# Antibody design against a Fulvivirgaceae rhodanese-like protein

The target was a rhodanese-like domain-containing protein from an unclassified member of the Fulvivirgaceae, and the sequence used may be just one domain of it. Its binding site combined helix, strand and loop segments and was rich in acidic side chains.

Target sequence: MIKYNLKTVLLILGVIFGYCNSAKAQSIVESVTAKELNGILEKTTDVQILDVRRPTEIVTGKIPGAANIDVAEDEFWNKFKELDKDKVYYVYGNTEGKGTSAARVMKQLGFKYVYNLKGGLKEWKSNGFELE

Starting antibody Fv: VH: EVQLLESGGRLVQPGGSLTLSCAASGFTFRKYDMSWLRQAPGKGLEWVSGIRGFYGKSYYAASVKGRFTISRDNSKNTLYLQMNSLTADDTAVYYCAKDSRDILIRNTFDYWGQGTLVTVSS VL: DIQMTQSPSTLSASVGDRVNITCRASQSVSKDFAWYQQKPGKAPKFLMYKYDKLATGVPSRFSGSGSGTEFTLTISSLQPDDFATYYCQHHRGLPYTFGQGTKVEIK

Predicted complex (target, then binder):
């Protein structure tokens, strides 16, 4: 967000408001549980996991195979531009907040299949699932 | 330095079986997806089979599905290919290859072994 | 399956020449595209990814371009080390398939 100029952010918000009567559904980010995501990762090969925390937070562990794209970094938008918008993404932070926010922005940018991890990494850990 | 060393290639009769091994070093083996590829004499490259680093899911090209089994032993840093019901069409140099973990280059083969020759002939 | 077709099959060139190798996919592979270099008796070497980005240690005389179904590898000034067979690969989905190869040989 830091390098994304205010005019571009307002334009995105203006498009959302142009869809006013259906905007309520679009403000709700689709989610998966930790158990659902673990099952998906065991069965599926073409799944992208995005850890949107700061790199210093990664030292405490991440979901296996997750790529780190820090939403607070200046190059956040450049990294998202290079991603394939037709693939399936699962996005998470430490808890619900950052993952939900990143997923919402990705949907607004035209990503077709974006899911937040419900409860974030905290919930993943509470289920006892593997960390990298 | 990443190193991959295949072994086990030899002459086998049609209908026979063979297990290939690939010893890996220079990287954290369990974290990386691995593949077998092959190249018939004078021909191009063919992807044969892959196995994920985490979760252990394996995949196969249609030409080998049901006959070949990929596996790994993370405690020994070793990749395996069990080949059954071999035919002349399976004659090739078999390569062990490491996949990248980077989201932008995933499912490419950034390091390869030297290969091991399998010949299926009477 | 996505079929990858390279042209030419063989290319004769001299040191210093500009060389272009084309690879065409039977359907769009987006940016899920890579190039490999293979010398006789050696394993393939990872050359390029995302059709236009160099792998580690690859000299800047190599460059790539592409448009989802058609991709070009360019060597701006051919060096003796560049005489090899080049393969394209898609990784858009399973199975990953390769082109049949383009052999670059000395004129």
């Amino acid at each position: 967000m830091i390098k994304y100029n205010l005019k571009t952010v307002l334009l995105i918000l203006g498009v959302i408001f142009g869809y006013c009567n259906s905007a309520k559904a679009q403000s709700i980010v689709e989610s998966v549980t930790a158990k659902e995501l673990n099952g998906i990762l065991e069965k599926t090969t073409d799944v992208q996991i995005l850890d949107v925390r700061r790199p210093t937070e990664i030292v405490t562990g991440k979901i296996p195979g997750a790529a780190n794209i820090d939403v607070a970094e200046d190059e956040f938008w450049n990294k998202f531009k290079e991603l394939d918008k037709d693939k399936v993404y699962y996005v998470y932070g430490n808890t619900e907040g950052k993952g939900t926010s990143a997923a919402r922005v990705m949907k607004q940018l035209g990503f077709k299949y974006v899911y937040n991890l419900k409860g974030g990494l905290k919930e993943w850990k509470s289920n006892g699932f593997e960390l990298e | 330095e990443v190193q991959l060393l295949e072994s086990g290639g030899r002459l086998v009769q049609p209908g026979g079986s063979l297990t290939l091994s690939c010893a890996a070093s220079g990287f954290t083996f369990r974290k990386y997806d691995m593949s077998w590829l092959r190249q018939a004499p004078g021909k191009g490259l063919e992807w044969v089979s892959g196995i994920r680093g985490f979760y252990g899911k394996s995949y196969y090209a249609a030409s080998v599905k049901g006959r070949f089994t990929i596996s790994r032993d993370n405690s020994k840093n070793t990749l395996y290919l069990q080949m059954n019901s071999l035919t002349a069409d399976d004659t090739a140099v078999y390569y062990c290859a490491k996949d990248s973990r980077d989201i932008l280059i995933r499912n490419t083969f950034d390091y390869w072994g030297q290969g091991t020759l399998v010949t299926v002939s009477s | 399956d996505i079929q990858m077709t390279q042209s030419p099959s063989t290319l004769s060139a001299s040191v210093g020449d500009r060389v272009n190798i084309t690879c065409r996919a039977s359907q769009s592979v987006s940016k899920d595209f890579a190039w490999y270099q293979q010398k006789p008796g050696k394993a393939p070497k990872f050359l390029m990814y995302k059709y236009d980005k160099l792998a580690t240690g690859v000299p800047s005389r190599f460059s790539g371009s592409g448009s989802g179904t058609e991709f070009t590898l360019t060597i701006s000034s051919l060096q003796p080390d560049d005489f090899a067979t080049y393969y394209c690969q898609h990784h858009r989905g399973l199975p990953y398939t390769f082109g049949q190869g383009t052999k670059v040989e000395i004129k």

Residues prefixed H: or L: belong to the binder's heavy or light chain, numbered sequentially along each chain, and unprefixed residues belong to the target. All structures and binding outcomes were predicted by computer, and none was measured.

In the starting model, CDR-H2 lay against Leu41, Glu42, Thr45 and Pro64. In CDR-H3, H:Ile103 rested on Gln48, Leu50, Ala67 and Leu83. The heavy chain also reached Glu130 and Glu132, while the light chain faced Glu82, Asp84 and Lys87. Each trial altered the template, meaning the best design so far, and was compared with it.

## 1. L:Arg92Lys

L:Arg92Lys left predicted affinity about level. The CDR-L3 arginine had formed a salt bridge with Asp84, and the lysine paired with both Asp84 and Asp86. Either positive side chain appeared to suit this acidic loop, with no evident benefit from the added partner. The starting design remained the template.

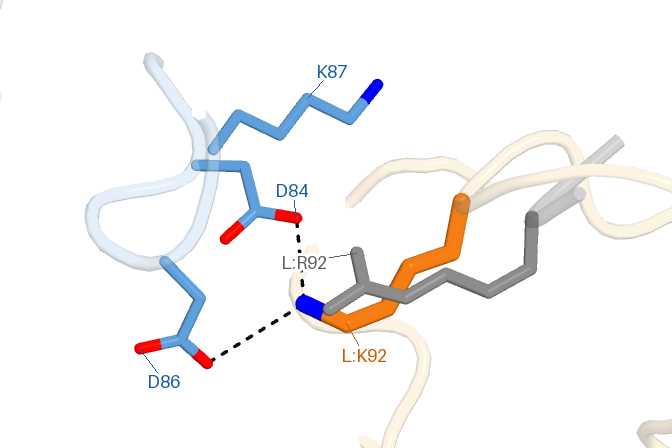
L:Arg92Lys is shown near Asp84, Asp86 and Lys87, with the old side chain gray, the new one orange and target residues blue. The close-ups each come from a single predicted structure, whose polar contacts are dashed; some don't hold up in repeat predictions, and the text doesn't count them.

## 2. H:Arg30Tyr

With H:Arg30Tyr, computed binding went down. The CDR-H1 arginine had made a salt bridge with Glu130, whereas the tyrosine found no stable partner. Elsewhere, H:Lys57 settled against Glu42 and L:Ser30 hydrogen-bonded to Asp84. A bulky ring may have been awkward here, but the contacts did not establish the cause. The change was dropped.

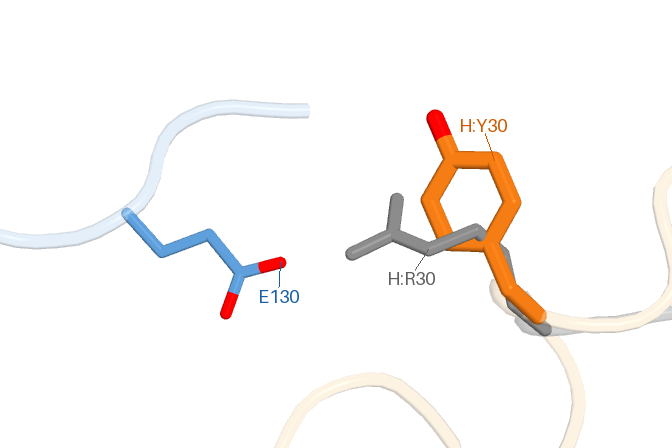
H:Arg30Tyr is shown with the target's Glu130.

## 3. H:Tyr59Asp

H:Tyr59Asp outperformed the template in silico. In CDR-H2, the tyrosine had simply leaned on Thr45, while the aspartate formed a hydrogen bond with it. Nearby, H:Tyr55 gained a hydrogen bond to Asn38. A short hydrogen-bond acceptor probably matched the small, polar threonine better than a large ring did. This design became the template.

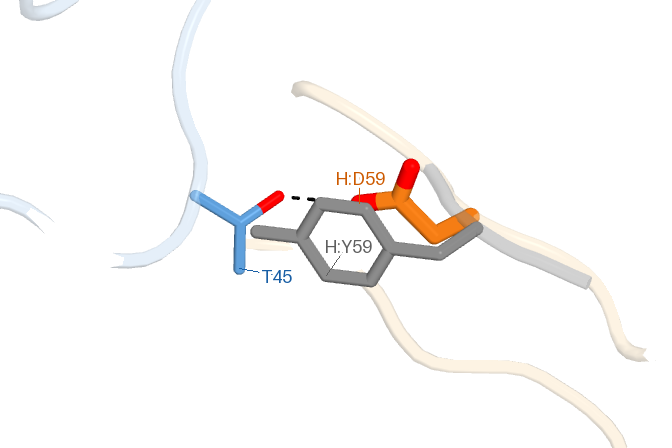
H:Tyr59Asp is shown beside the target's Thr45.

## 4. L:Ser30Asn/L:Tyr96Arg

Predicted affinity rose with L:Ser30Asn/L:Tyr96Arg. The CDR-L1 serine had only grazed Asp84, but the longer asparagine lay against it and formed a hydrogen bond. In CDR-L3, a tyrosine that had hardly reached Thr45 gave way to an arginine that made a salt bridge with Asp46. H:Asn107 also gained a hydrogen bond to Asp46.

Each change supplied a partner for a target carboxylate, which plausibly explained the gain, although their separate shares were unknown. Both were carried forward.

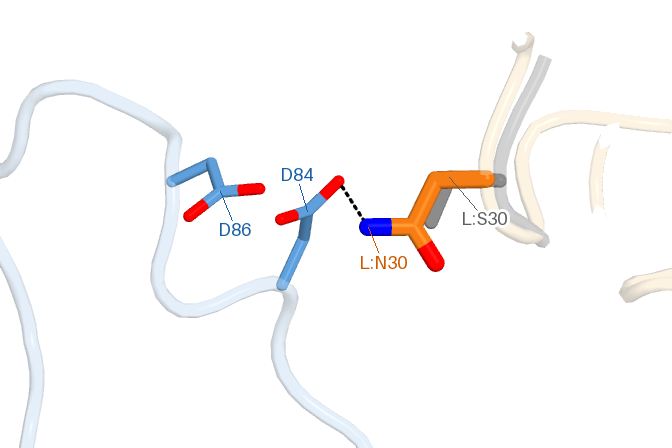
L:Ser30Asn is shown with the target's Asp84 and Asp86.

## 5. H:Phe54Trp/L:Leu94Pro

The H:Phe54Trp/L:Leu94Pro design underperformed in silico. The CDR-H2 tryptophan kept the phenylalanine's packing against Pro64, Glu130 and Glu132 and added a hydrogen bond to Glu130. In CDR-L3, the proline lost the leucine's faint contact with Thr45.

New salt bridges joined L:Lys31 to Glu82 and L:Arg92 to Asp86, but hydrogen bonds disappeared between H:Tyr55 and Asn38, H:Asp59 and Thr45, and H:Asn107 and Asp46. The larger ring or the rigid proline may have shifted the loops at a net cost. Neither change was kept.

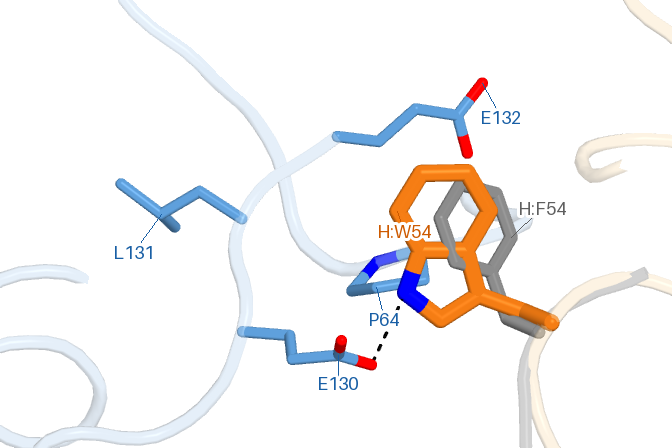
H:Phe54Trp is shown among the target's Pro64, Glu130, Leu131 and Glu132.

## 6. H:Ser58Gly

H:Ser58Gly was predicted to boost binding. The CDR-H2 serine had made no lasting contact, and the glycine only brushed Glu42 and Lys43. More happened at H:Arg52, which exchanged hydrogen bonds to the backbone of Leu41 and Thr44 for packing against those residues and a hydrogen bond to the Val47 backbone. H:Tyr55 lost contact with Pro64.

Glycine allows backbone shapes that other residues resist, so it may have helped indirectly by letting the loop reseat. It joined the template.

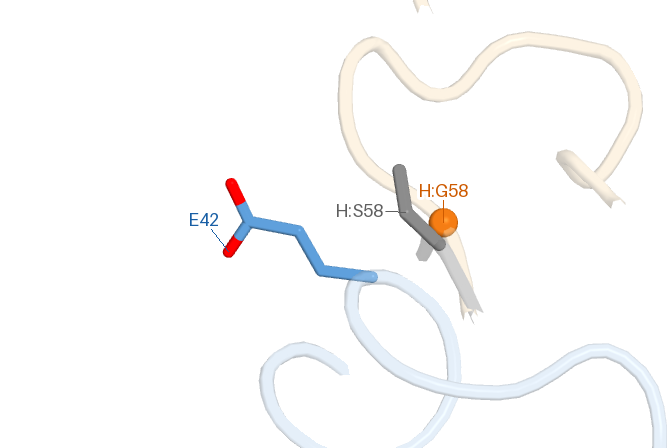
H:Ser58Gly is shown near the target's Glu42, with the old binder superimposed on the new pose.

## 7. H:Arg101Ser

Predicted affinity decreased with H:Arg101Ser. The CDR-H3 arginine had formed a salt bridge with Glu132 while sitting close to the like-charged Lys62, and the short serine engaged neither. H:Arg106 also lost its hydrogen bonds to the backbone of Thr45 and Val47, and H:Tyr55 no longer rested on Asn38. The salt bridge, and perhaps support for the surrounding loops, seemed to outweigh any repulsion from Lys62. The arginine stayed.

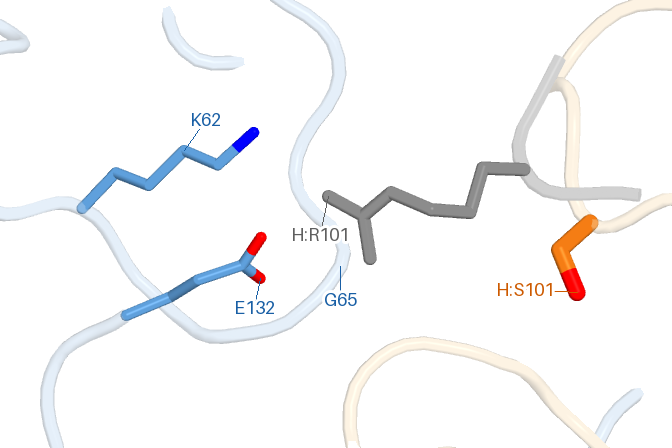
H:Arg101Ser is shown with the target's Lys62, Gly65 and Glu132.

## 8. L:Asp32Ser

Computed binding went up with L:Asp32Ser. The CDR-L1 aspartate had made a salt bridge with Lys87, but at the price of lying near the negative Asp84. The neutral serine hydrogen-bonded to Asp84 instead. L:Asn30 gained a hydrogen bond to Asp86 and L:His91 gained one to Lys87, while L:Arg92 lost its salt bridge with Asp84.

Replacing repulsion with a hydrogen bond in this acidic loop was probably worth more than the lost ion pairs. The serine was carried into the template.

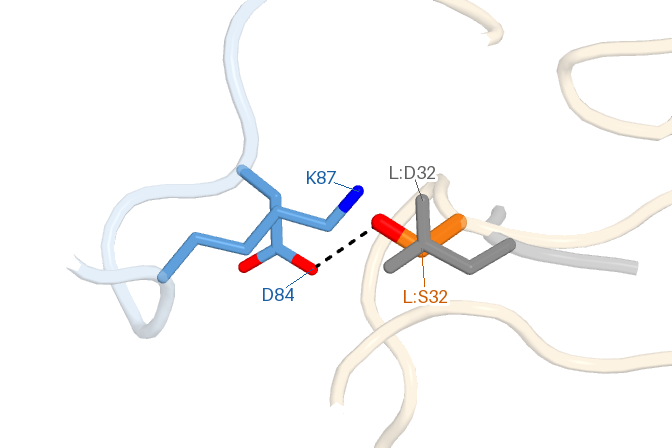
L:Asp32Ser is shown with the target's Asp84 and Lys87.

## 9. H:Arg106Ile/L:Leu94Asn

H:Arg106Ile/L:Leu94Asn was predicted to diminish binding sharply. The CDR-H3 arginine had hydrogen-bonded to Gln48 and to the backbone of Thr45 and Val47. Isoleucine, whose side chain cannot donate hydrogen bonds, lay against Gln48 and reached Lys87 through its own backbone. The asparagine at L:94 kept the leucine's packing on Asp46 and added hydrogen bonds with Thr45 and Asp46, while H:Asp59 lost its hold on Thr45.

Disruption of the polar network around Thr45 was a likely cause, though the paired changes could not be judged separately. Both were discarded.

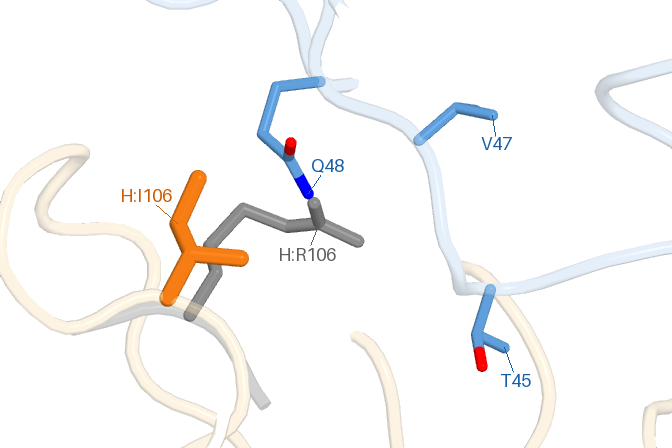
H:Arg106Ile is shown beside the target's Thr45, Val47 and Gln48.

## 10. H:Arg52Met

Predicted affinity fell steeply with H:Arg52Met. In the template, this CDR-H2 arginine lay against Leu41 and hydrogen-bonded to the backbone of Thr44 and Val47. Methionine only packed against Thr45. The salt bridge from L:Arg96 to Asp46 also disappeared, as did the hydrogen bond from H:Arg106 to the Thr45 backbone. A long nonpolar chain apparently could not stand in for a guanidinium group that donates to backbone carbonyls. The template was unchanged.

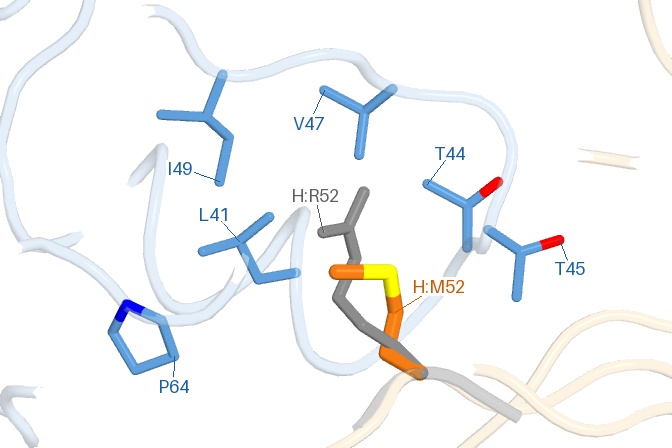
H:Arg52Met is shown among the target's Leu41, Thr44, Thr45, Val47, Ile49 and Pro64.

## 11. H:Arg52Ser

H:Arg52Ser underperformed the template by a wide margin in silico. Serine kept none of the arginine's contacts with Leu41, Thr44 and Val47 and scarcely reached Thr45. H:Tyr55 moved from Asn38 to Pro64, and H:Arg106 lost its hydrogen bond to Gln48. Taken with the methionine result, this suggested that the position needed both reach and hydrogen-bond donors. The arginine was retained.

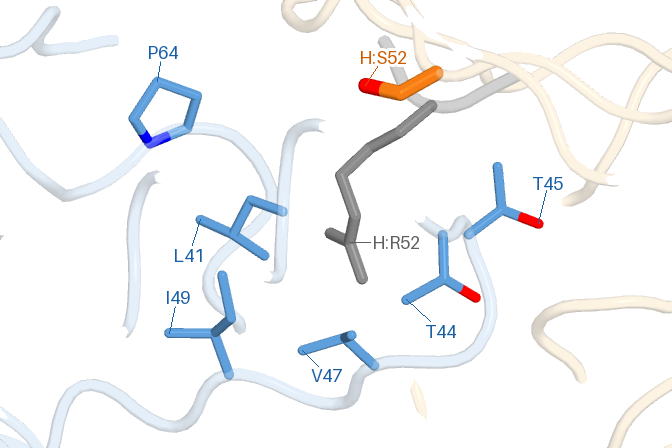
H:Arg52Ser is shown with the target's Leu41, Thr44, Thr45, Val47, Ile49 and Pro64.

## 12. H:Phe54Leu/L:Gly93Asp

For H:Phe54Leu/L:Gly93Asp, computed binding went down. Leucine still lay against Pro64 and Glu132 but lacked the phenylalanine's contact with Glu130. The CDR-L3 aspartate, like the glycine before it, made only marginal contact with Asp46. H:Arg52 traded its hydrogen bond to the Val47 backbone for one to the Pro64 backbone, and H:Arg30 lost its salt bridge.

Reduced packing or a new negative charge near Asp46 could each have been responsible. Neither change was adopted.

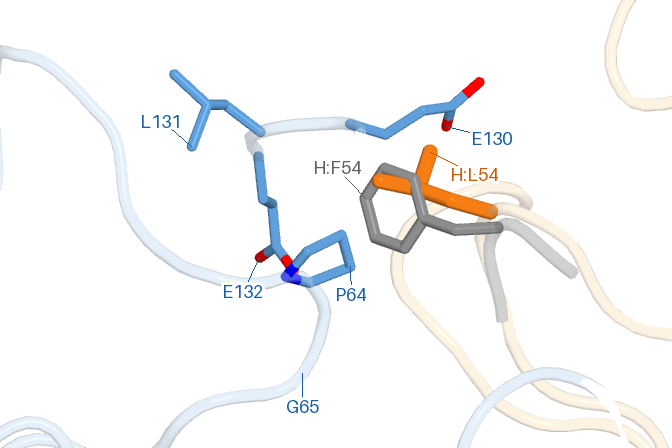
H:Phe54Leu is shown with the target's Pro64, Gly65, Glu130, Leu131 and Glu132.

## 13. H:Arg30Asn

H:Arg30Asn made no appreciable difference to computed binding. The arginine's salt bridge with Glu130 was lost, and the asparagine made no persistent contact. That bridge therefore seemed dispensable, and its loss alone was unlikely to explain the earlier tyrosine result, although the template had changed in between. The arginine was left in place.

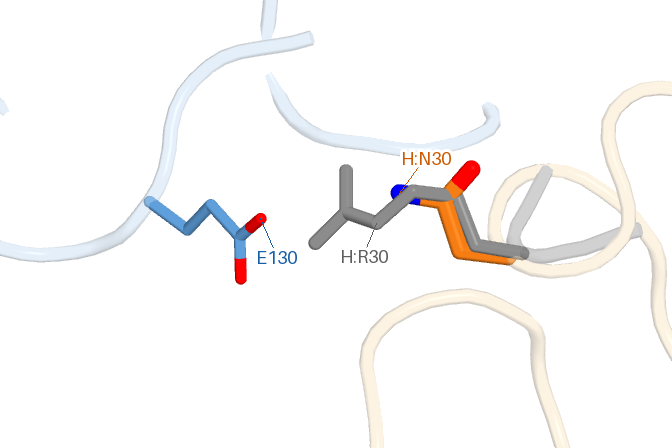
H:Arg30Asn is shown with the target's Glu130.

## 14. H:Tyr55Arg/H:Asp59Gly

Predicted affinity decreased greatly with H:Tyr55Arg/H:Asp59Gly. The arginine preserved the hydrogen bond to Asn38 and added salt bridges with Glu42 and Glu130, but gave up the tyrosine's packing against Asn38, Leu41 and Glu42. Glycine lost all of the aspartate's hydrogen bonds and packing with Thr44 and Thr45. H:Arg52 and H:Arg106 also let go of the Val47 and Thr45 backbones, respectively.

The new ion pairs apparently could not replace this close fit, though the cost could not be assigned to either change. Both were dropped.

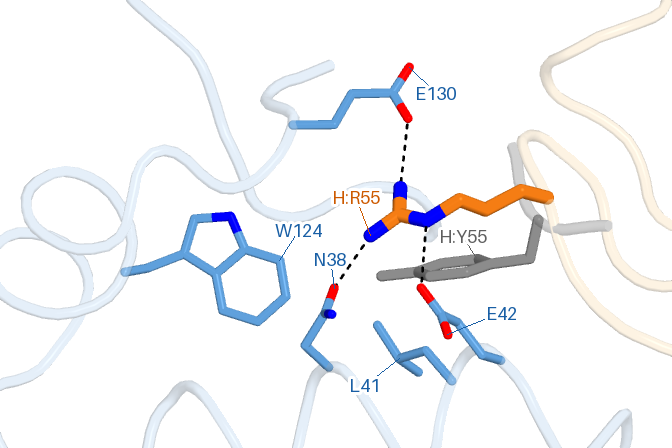
H:Tyr55Arg is shown among the target's Asn38, Leu41, Glu42, Trp124 and Glu130.

## Final design

The best design came from trial 8 and carried H:Ser58Gly/H:Tyr59Asp/L:Ser30Asn/L:Asp32Ser/L:Tyr96Arg. It far outperformed the starting antibody in silico, and its interface was modelled with confidence.

Final sequence: VH: EVQLLESGGRLVQPGGSLTLSCAASGFTFRKYDMSWLRQAPGKGLEWVSGIRGFYGKGDYAASVKGRFTISRDNSKNTLYLQMNSLTADDTAVYYCAKDSRDILIRNTFDYWGQGTLVTVSS VL: DIQMTQSPSTLSASVGDRVNITCRASQSVNKSFAWYQQKPGKAPKFLMYKYDKLATGVPSRFSGSGSGTEFTLTISSLQPDDFATYYCQHHRGLPRTFGQGTKVEIK

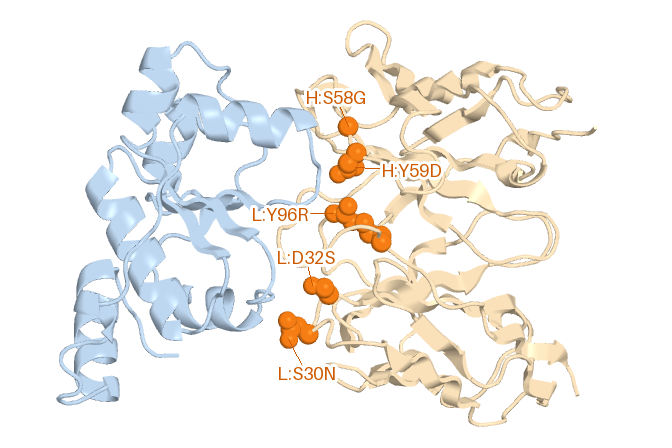
The whole final complex is shown with the target pale blue, the binder pale orange and the side chains that differ from the start as orange spheres.

## What the predictions favor

The predictions favored a close polar fit to the loop from Thr44 to Val47. The clearest need was arginine at H:52, bonding to the target backbone, supported by a short acceptor at H:59 and a flexible glycine at H:58. Arginines at H:106 and L:96 completed this network, though they were only changed alongside other residues.

The acidic patches suited neutral donors at L:30 and L:32, arginine or lysine at L:92, and arginine at H:101. Packing came from aromatic rings at H:54 and H:55, varied only in paired changes, and from H:Ile103, which was never varied.

The models argued against a negative charge beside Asp84, short or nonpolar replacements for H:Arg52, serine at H:101 and tyrosine at H:30. Extra salt bridges were no guarantee of higher predicted affinity, particularly when the hydrogen bonds around Thr45 were lost.